# Mutating a helical minibinder against a CBM20 domain

A tryptophan, the largest of the amino acids, sits in a strand of the surface examined here, with threonines just before it and loops nearby. The target is a CBM20 domain-containing protein from Verrucomicrobiota, and the sequence may be only one domain of it. All structures and binding outcomes below are computed predictions, not laboratory measurements.

Target: MKKTTTKITKAASSSSRPAAARPARKAPAKKPAARTTSTKINATIDVGFGNTLYIRGEGPGLSWDRGLAMDCTADDQWTITISDAATPIVFKFLLNDTTWCAGNDYTVEPGGSTTVTPIF

Starting binder, 63 residues: NYYYNLYYFYYYYYRFLRNVRQLLQQIDKYKKKGGPKARRKLKRLYDMLESAFQQFYEFLRSQ

Every mutation is in the binder. Each variant is built on and compared with the baseline, the best design up to that point. The starting design has no reliable docked pose, so its residues cannot be assigned target contacts.

## Around the middle of helix 2

What happens on mutating lysine 41 to leucine, replacing a positive charge in helix 2 with a hydrophobic branch?

Result: The mutation is predicted to be deleterious. The binder's placement remains uncertain, so no contact explains the loss.

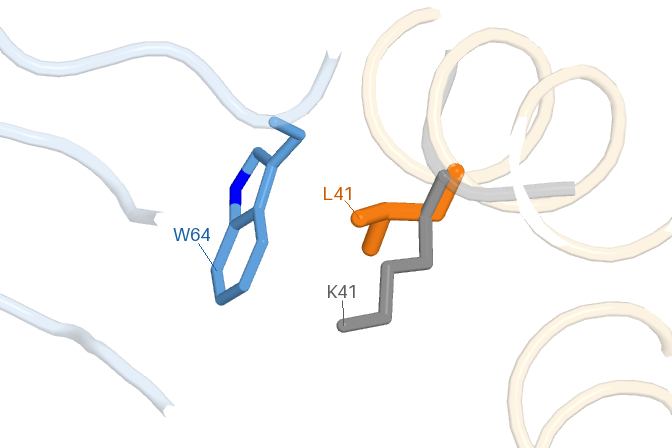
Lysine 41 to leucine near target Trp64, with the old side chain gray, the new one orange and target residues blue. Throughout, dashed lines are the polar contacts of just the one model drawn; the discussion ignores those that don't recur across predictions.

What if two charges in helix 2 go together, through lysine 41 to methionine and arginine 44 to valine?

Result: This pair is predicted to be deleterious too. There is still no dependable pose, and neither mutation can be singled out.

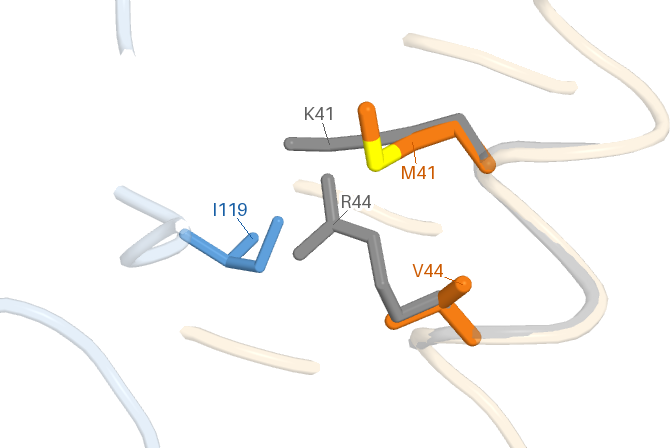
Lysine 41 to methionine and arginine 44 to valine, with target Ile119.

How does arginine 15 to asparagine, in helix 1, combine with lysine 41 to glycine?

Result: The prediction is deleterious, and the pose stays unresolved. Glycine tends to destabilize helices, which may contribute, but its effect is not isolated.

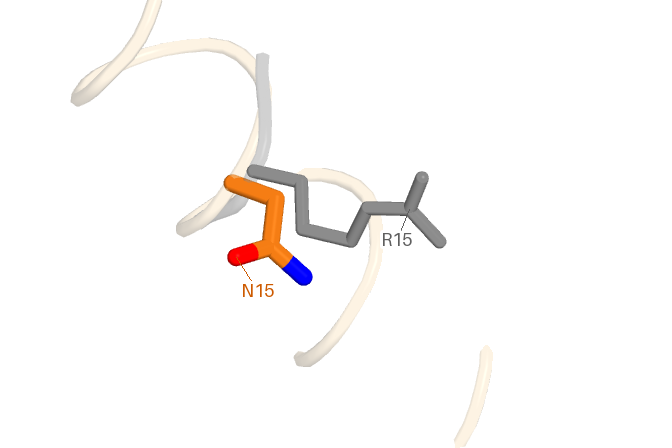
Arginine 15 to asparagine, with no target residue close enough to draw.

Does arginine 44 to lysine matter, given that both are positively charged?

Result: Even this conservative mutation is predicted to be deleterious. Without a trustworthy pose, the reason is unknown.

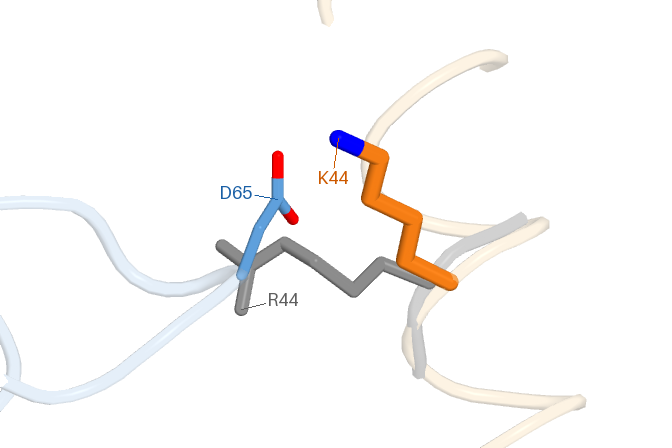
Arginine 44 to lysine, with target Asp65.

What does methionine 48 to phenylalanine do, putting a rigid ring in place of a flexible chain in helix 2?

Result: The ring is predicted to be deleterious. The binder finds no definite position, leaving no contacts to interpret.

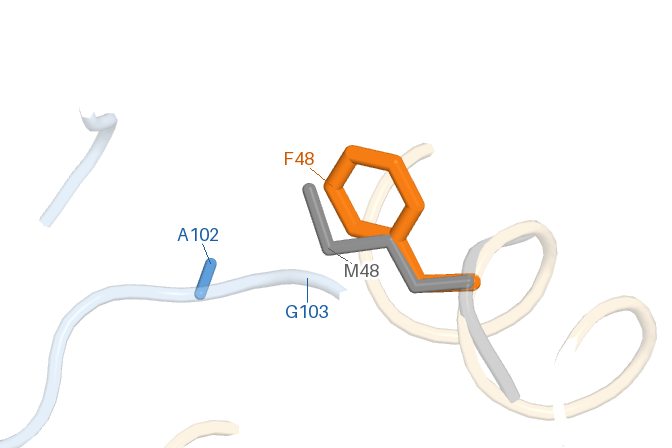
Methionine 48 to phenylalanine, with target Ala102 and Gly103.

What follows from lysine 41 to arginine, which keeps a charge, together with arginine 44 to phenylalanine, which removes one?

Result: A deleterious effect is predicted. Docking remains too uncertain to say why.

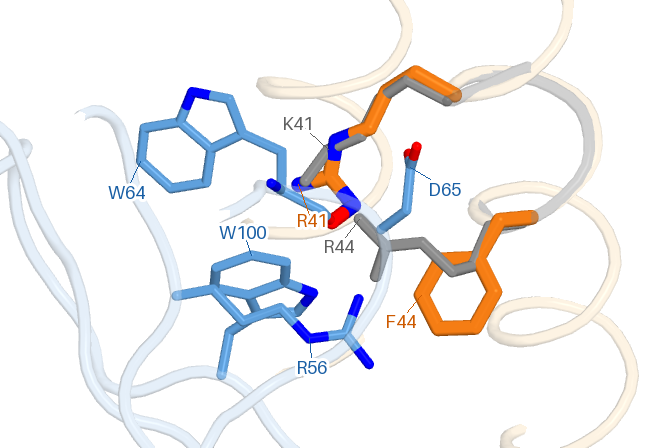
Lysine 41 to arginine and arginine 44 to phenylalanine, with target Arg56, Trp64, Asp65 and Trp100.

How does the binder respond when arginine 44 to glutamate reverses that charge?

Result: The reversal is predicted to be deleterious. With no credible pose, it cannot be traced to repulsion from any particular target residue.

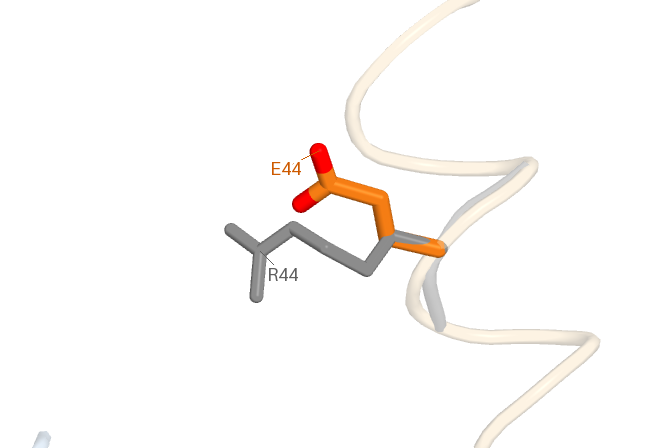
Arginine 44 to glutamate, with no target residue within drawing range.

What about arginine 44 to tyrosine with aspartate 47 to asparagine, neutralizing opposite charges a helical turn apart?

Result: Together they are predicted to be deleterious, again without a settled pose. The starting design remains the baseline.

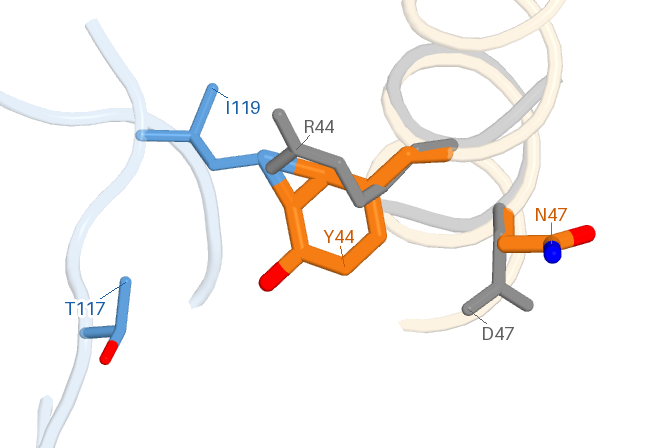
Arginine 44 to tyrosine and aspartate 47 to asparagine, with target Thr117 and Ile119.

What does aspartate 47 to glutamate change, keeping the charge while lengthening the side chain by one carbon?

Result: The mutation is predicted to be beneficial and enters the baseline. A credible pose appears, with binder Glu47 just brushing the target's strand residues Arg56 and Trp100. The extra reach may help, although such light contact does not fully explain the change.

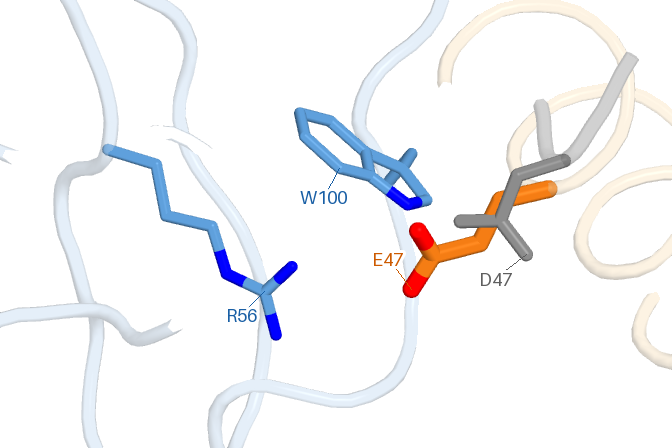
Aspartate 47 to glutamate, with target Arg56 and Trp100.

## Helix 1 and the later turns of helix 2

What is the effect of asparagine 19 to tyrosine? In the baseline, this helix 1 asparagine rests against Ala102 in a target loop.

Result: Tyrosine is predicted to be strongly deleterious and is not kept. The pose becomes unreliable again, perhaps because a rigid aromatic ring cannot fit so close to the loop.

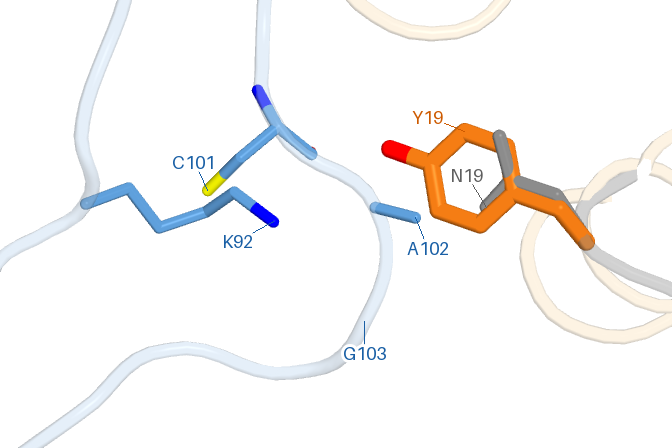
Asparagine 19 to tyrosine, overlaid on the earlier pose with target Lys92, Cys101, Ala102 and Gly103.

How does glutamine 55 to isoleucine fare? This helix 2 glutamine lies against target Thr99 and hydrogen bonds to the backbone of target Trp100.

Result: The prediction is strongly beneficial, and the variant becomes the baseline. Binder Ile55 gives up the hydrogen bond but packs against both Thr99 and Phe120 of the target. Elsewhere, binder Glu47 gains a hydrogen bond to target Trp100, and binder Ser51 settles against target Thr99. A hydrophobic side chain probably suits the threonine methyl and phenylalanine ring better than an amide does, seating the helix more snugly.

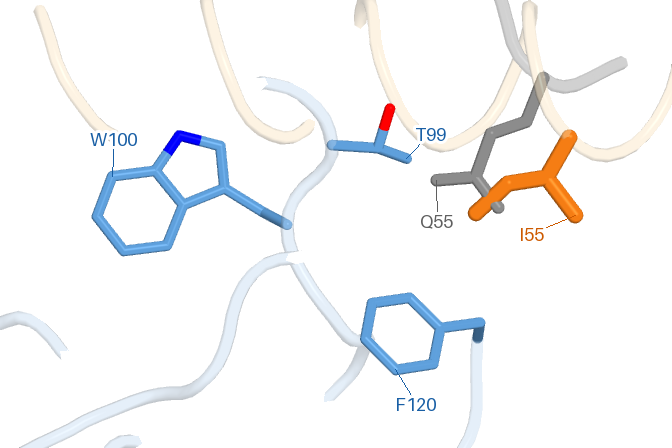
Glutamine 55 to isoleucine, with target Thr99, Trp100 and Phe120.

What comes of arginine 15 to isoleucine? The arginine lies along target Ile119 and hydrogen bonds to the backbone of target Phe120.

Result: This mutation is predicted to be strongly deleterious, so the baseline stands. Binder Ile15 makes no lasting contact, and the pose shifts. Arginine offers a long stem for packing and a tip that donates hydrogen bonds, and a short, branched side chain apparently cannot do both jobs.

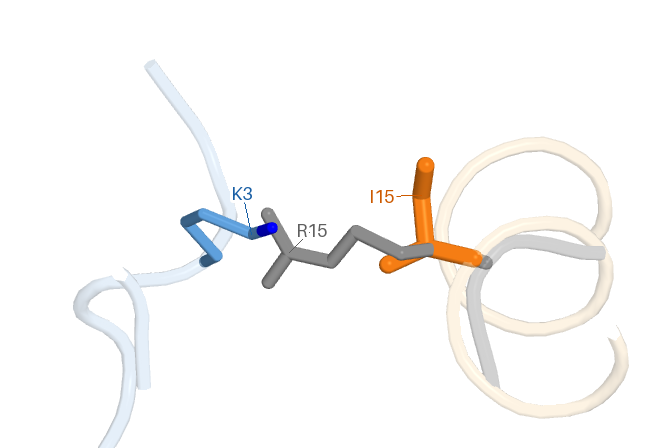
Arginine 15 to isoleucine, with the old binder overlaid on the new pose near target Lys3.

What happens with asparagine 19 to tryptophan plus serine 51 to tyrosine? The asparagine now only grazes target Ala102 and Gly103. The serine, in helix 2, fits against target Thr99 and Trp100 and hydrogen bonds to the latter's backbone.

Result: A strongly deleterious effect is predicted, and both are dropped. No reliable pose survives. Crowding is plausible at either position, since both trade small side chains for large rings.

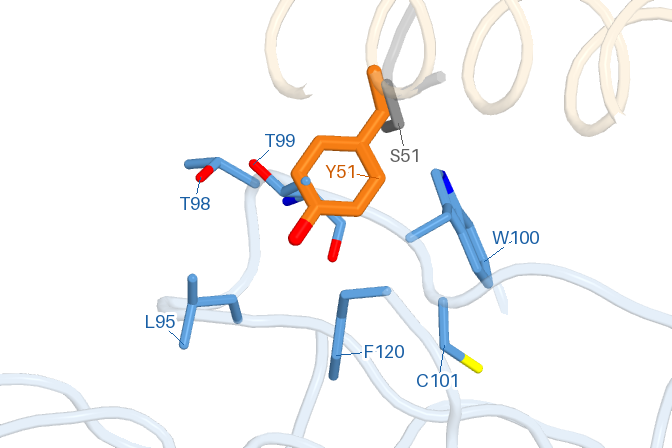
Serine 51 to tyrosine, overlaid on the earlier pose with target residues including Thr98, Thr99, Trp100 and Phe120.

## Across both helices

How does methionine 48 to glutamate work alongside glutamine 54 to lysine? The methionine packs against target Lys92 and Trp100, while the glutamine, also in helix 2, has no steady partner on the target.

Result: The pair is predicted to be beneficial, and both are carried forward. Binder Glu48 forms a salt bridge with target Lys92 while still lying against Trp100, and binder Lys54 hydrogen bonds to target Thr99. These polar contacts seem to outweigh the like charges now close together: binder Glu48 near target Asp105, and binder Arg44 near target Lys92. The credit cannot be divided between the mutations.

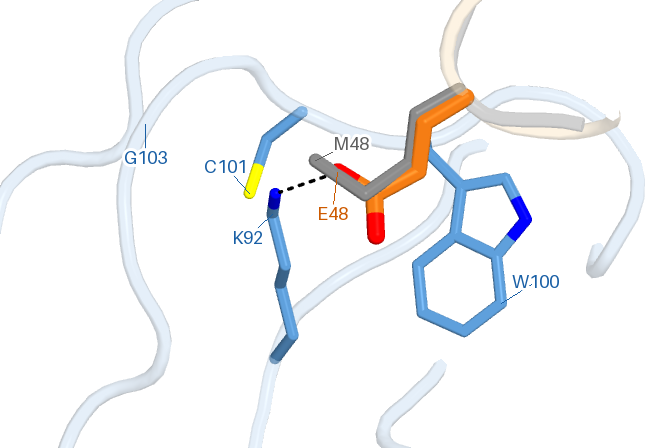
Methionine 48 to glutamate, with target Lys92, Trp100, Cys101 and Gly103.

What do tyrosine 12 to arginine, in helix 1, and proline 36 to glutamate, in helix 2, bring? Neither original residue consistently touches the target.

Result: The combination is predicted to be beneficial and joins the baseline. Binder Arg12 only skims target Phe120, and binder Glu36 has no steady contact, so the interface offers little explanation. An effect on the binder's own fold or charge distribution is possible.

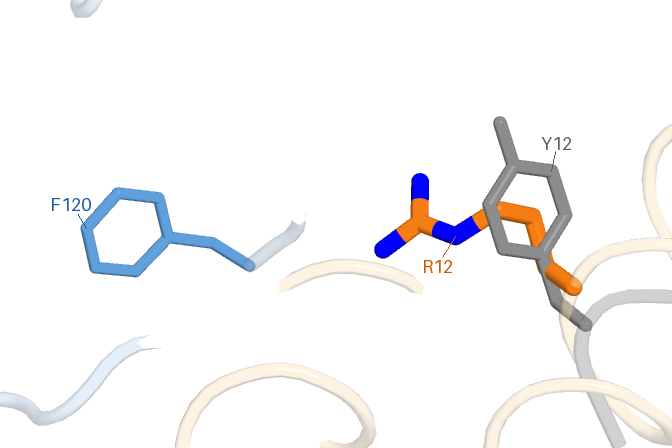
Tyrosine 12 to arginine, with target Phe120.

What is the outcome of arginine 15 to threonine with serine 51 to methionine? Both original residues combine packing with a hydrogen bond to the target backbone, the arginine at Ile119 and Phe120, the serine at Thr99 and Trp100.

Result: This variant is predicted to be strongly deleterious and is set aside. Binder Thr15 scarcely reaches target Ile119, and binder Met51 only brushes target Thr98 and Thr99. Binder Glu47 and Lys54 lose their hydrogen bonds, and binder Ile55 loses its packing against target Thr99. A new hydrogen bond from binder Gln26 to target Asn104 does not compensate. Methionine may push helix 2 off the strand, though the arginine's loss could matter as much.

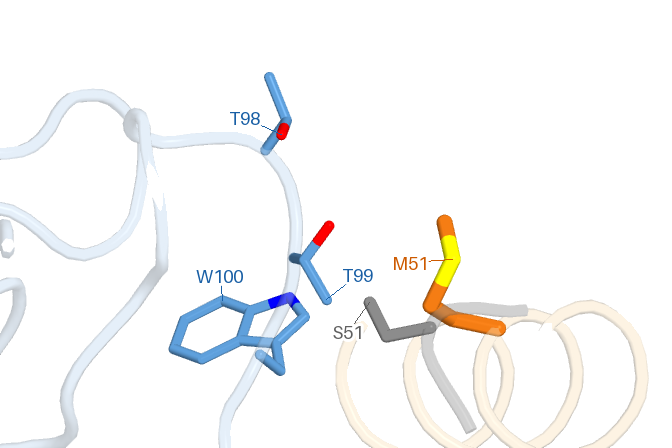
Serine 51 to methionine, with target Thr98, Thr99 and Trp100.

What results from asparagine 19 to arginine with glutamate 47 to aspartate? The asparagine lightly touches target Ala102 and Gly103, and the glutamate hydrogen bonds to target Trp100.

Result: The pair is predicted to be deleterious, leaving the baseline unchanged. Binder Arg19 packs against target Ala102 and hydrogen bonds to the backbone of Trp100, but binder Asp47 loses its hydrogen bond and hardly touches that tryptophan. The shorter acid is a likely cause, consistent with the earlier gain from lengthening it, although arginine is not tested alone.

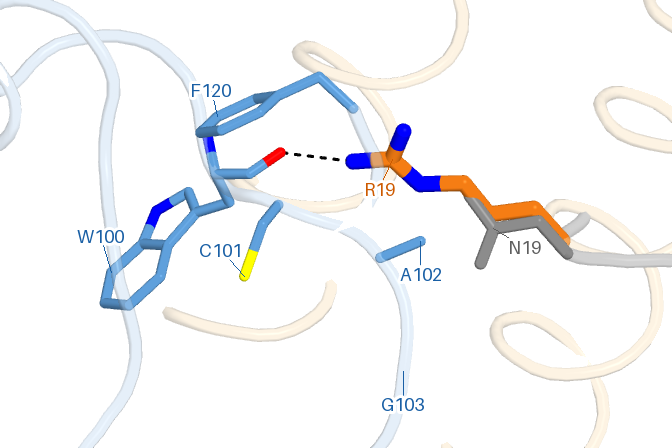
Asparagine 19 to arginine, with target Trp100, Cys101, Ala102, Gly103 and Phe120.

Does isoleucine 55 to leucine make a difference, moving the branch point of the side chain that packs against target Thr99 and Phe120?

Result: The swap is predicted to be neutral, and isoleucine stays. Binder Leu55 touches the same residues, suggesting that hydrophobic character and size matter more here than exact shape.

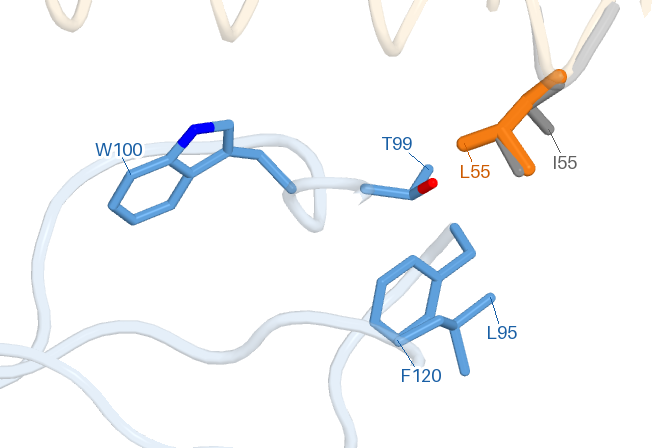
Isoleucine 55 to leucine, with target Leu95, Thr99, Trp100 and Phe120.

## The complete interface

The best design carries tyrosine 12 to arginine, proline 36 to glutamate, aspartate 47 to glutamate, methionine 48 to glutamate, glutamine 54 to lysine and glutamine 55 to isoleucine. It is predicted to be far better than the start, with a confidently modelled interface.

Final binder: NYYYNLYYFYYRYYRFLRNVRQLLQQIDKYKKKGGEKARRKLKRLYEELESAFKIFYEFLRSQ

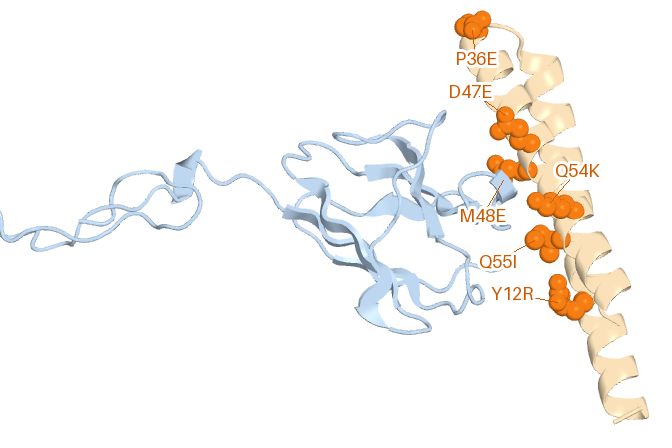
The final complex, with the target pale blue, the binder pale orange and side chains that differ from the start as orange spheres.

## What this target wants from a binder

The predictions favor a helix laid along target Thr99 and Trp100. On the binder, that means a small hydrogen-bonding serine at 51, an acid with glutamate's reach at 47, and isoleucine or leucine at 55 to pack against target Thr99 and Phe120. Glutamate at 48, facing target Lys92, and lysine at 54, reaching target Thr99, are favored as a pair. From helix 1, the long Arg15 packs against target Ile119 and bonds to the backbone of Phe120.

In the final model, binder Lys41 and Arg44 form salt bridges with target Asp105, and the arginine also packs against target Trp64 and Trp100. Positive side chains appear to suit these positions, though they are varied only before a reliable pose exists.

The predictions argue against shortening binder residue 15 or 47 and against an aromatic ring at 19. They also disfavor bulk at 51, although that evidence comes only from paired mutations.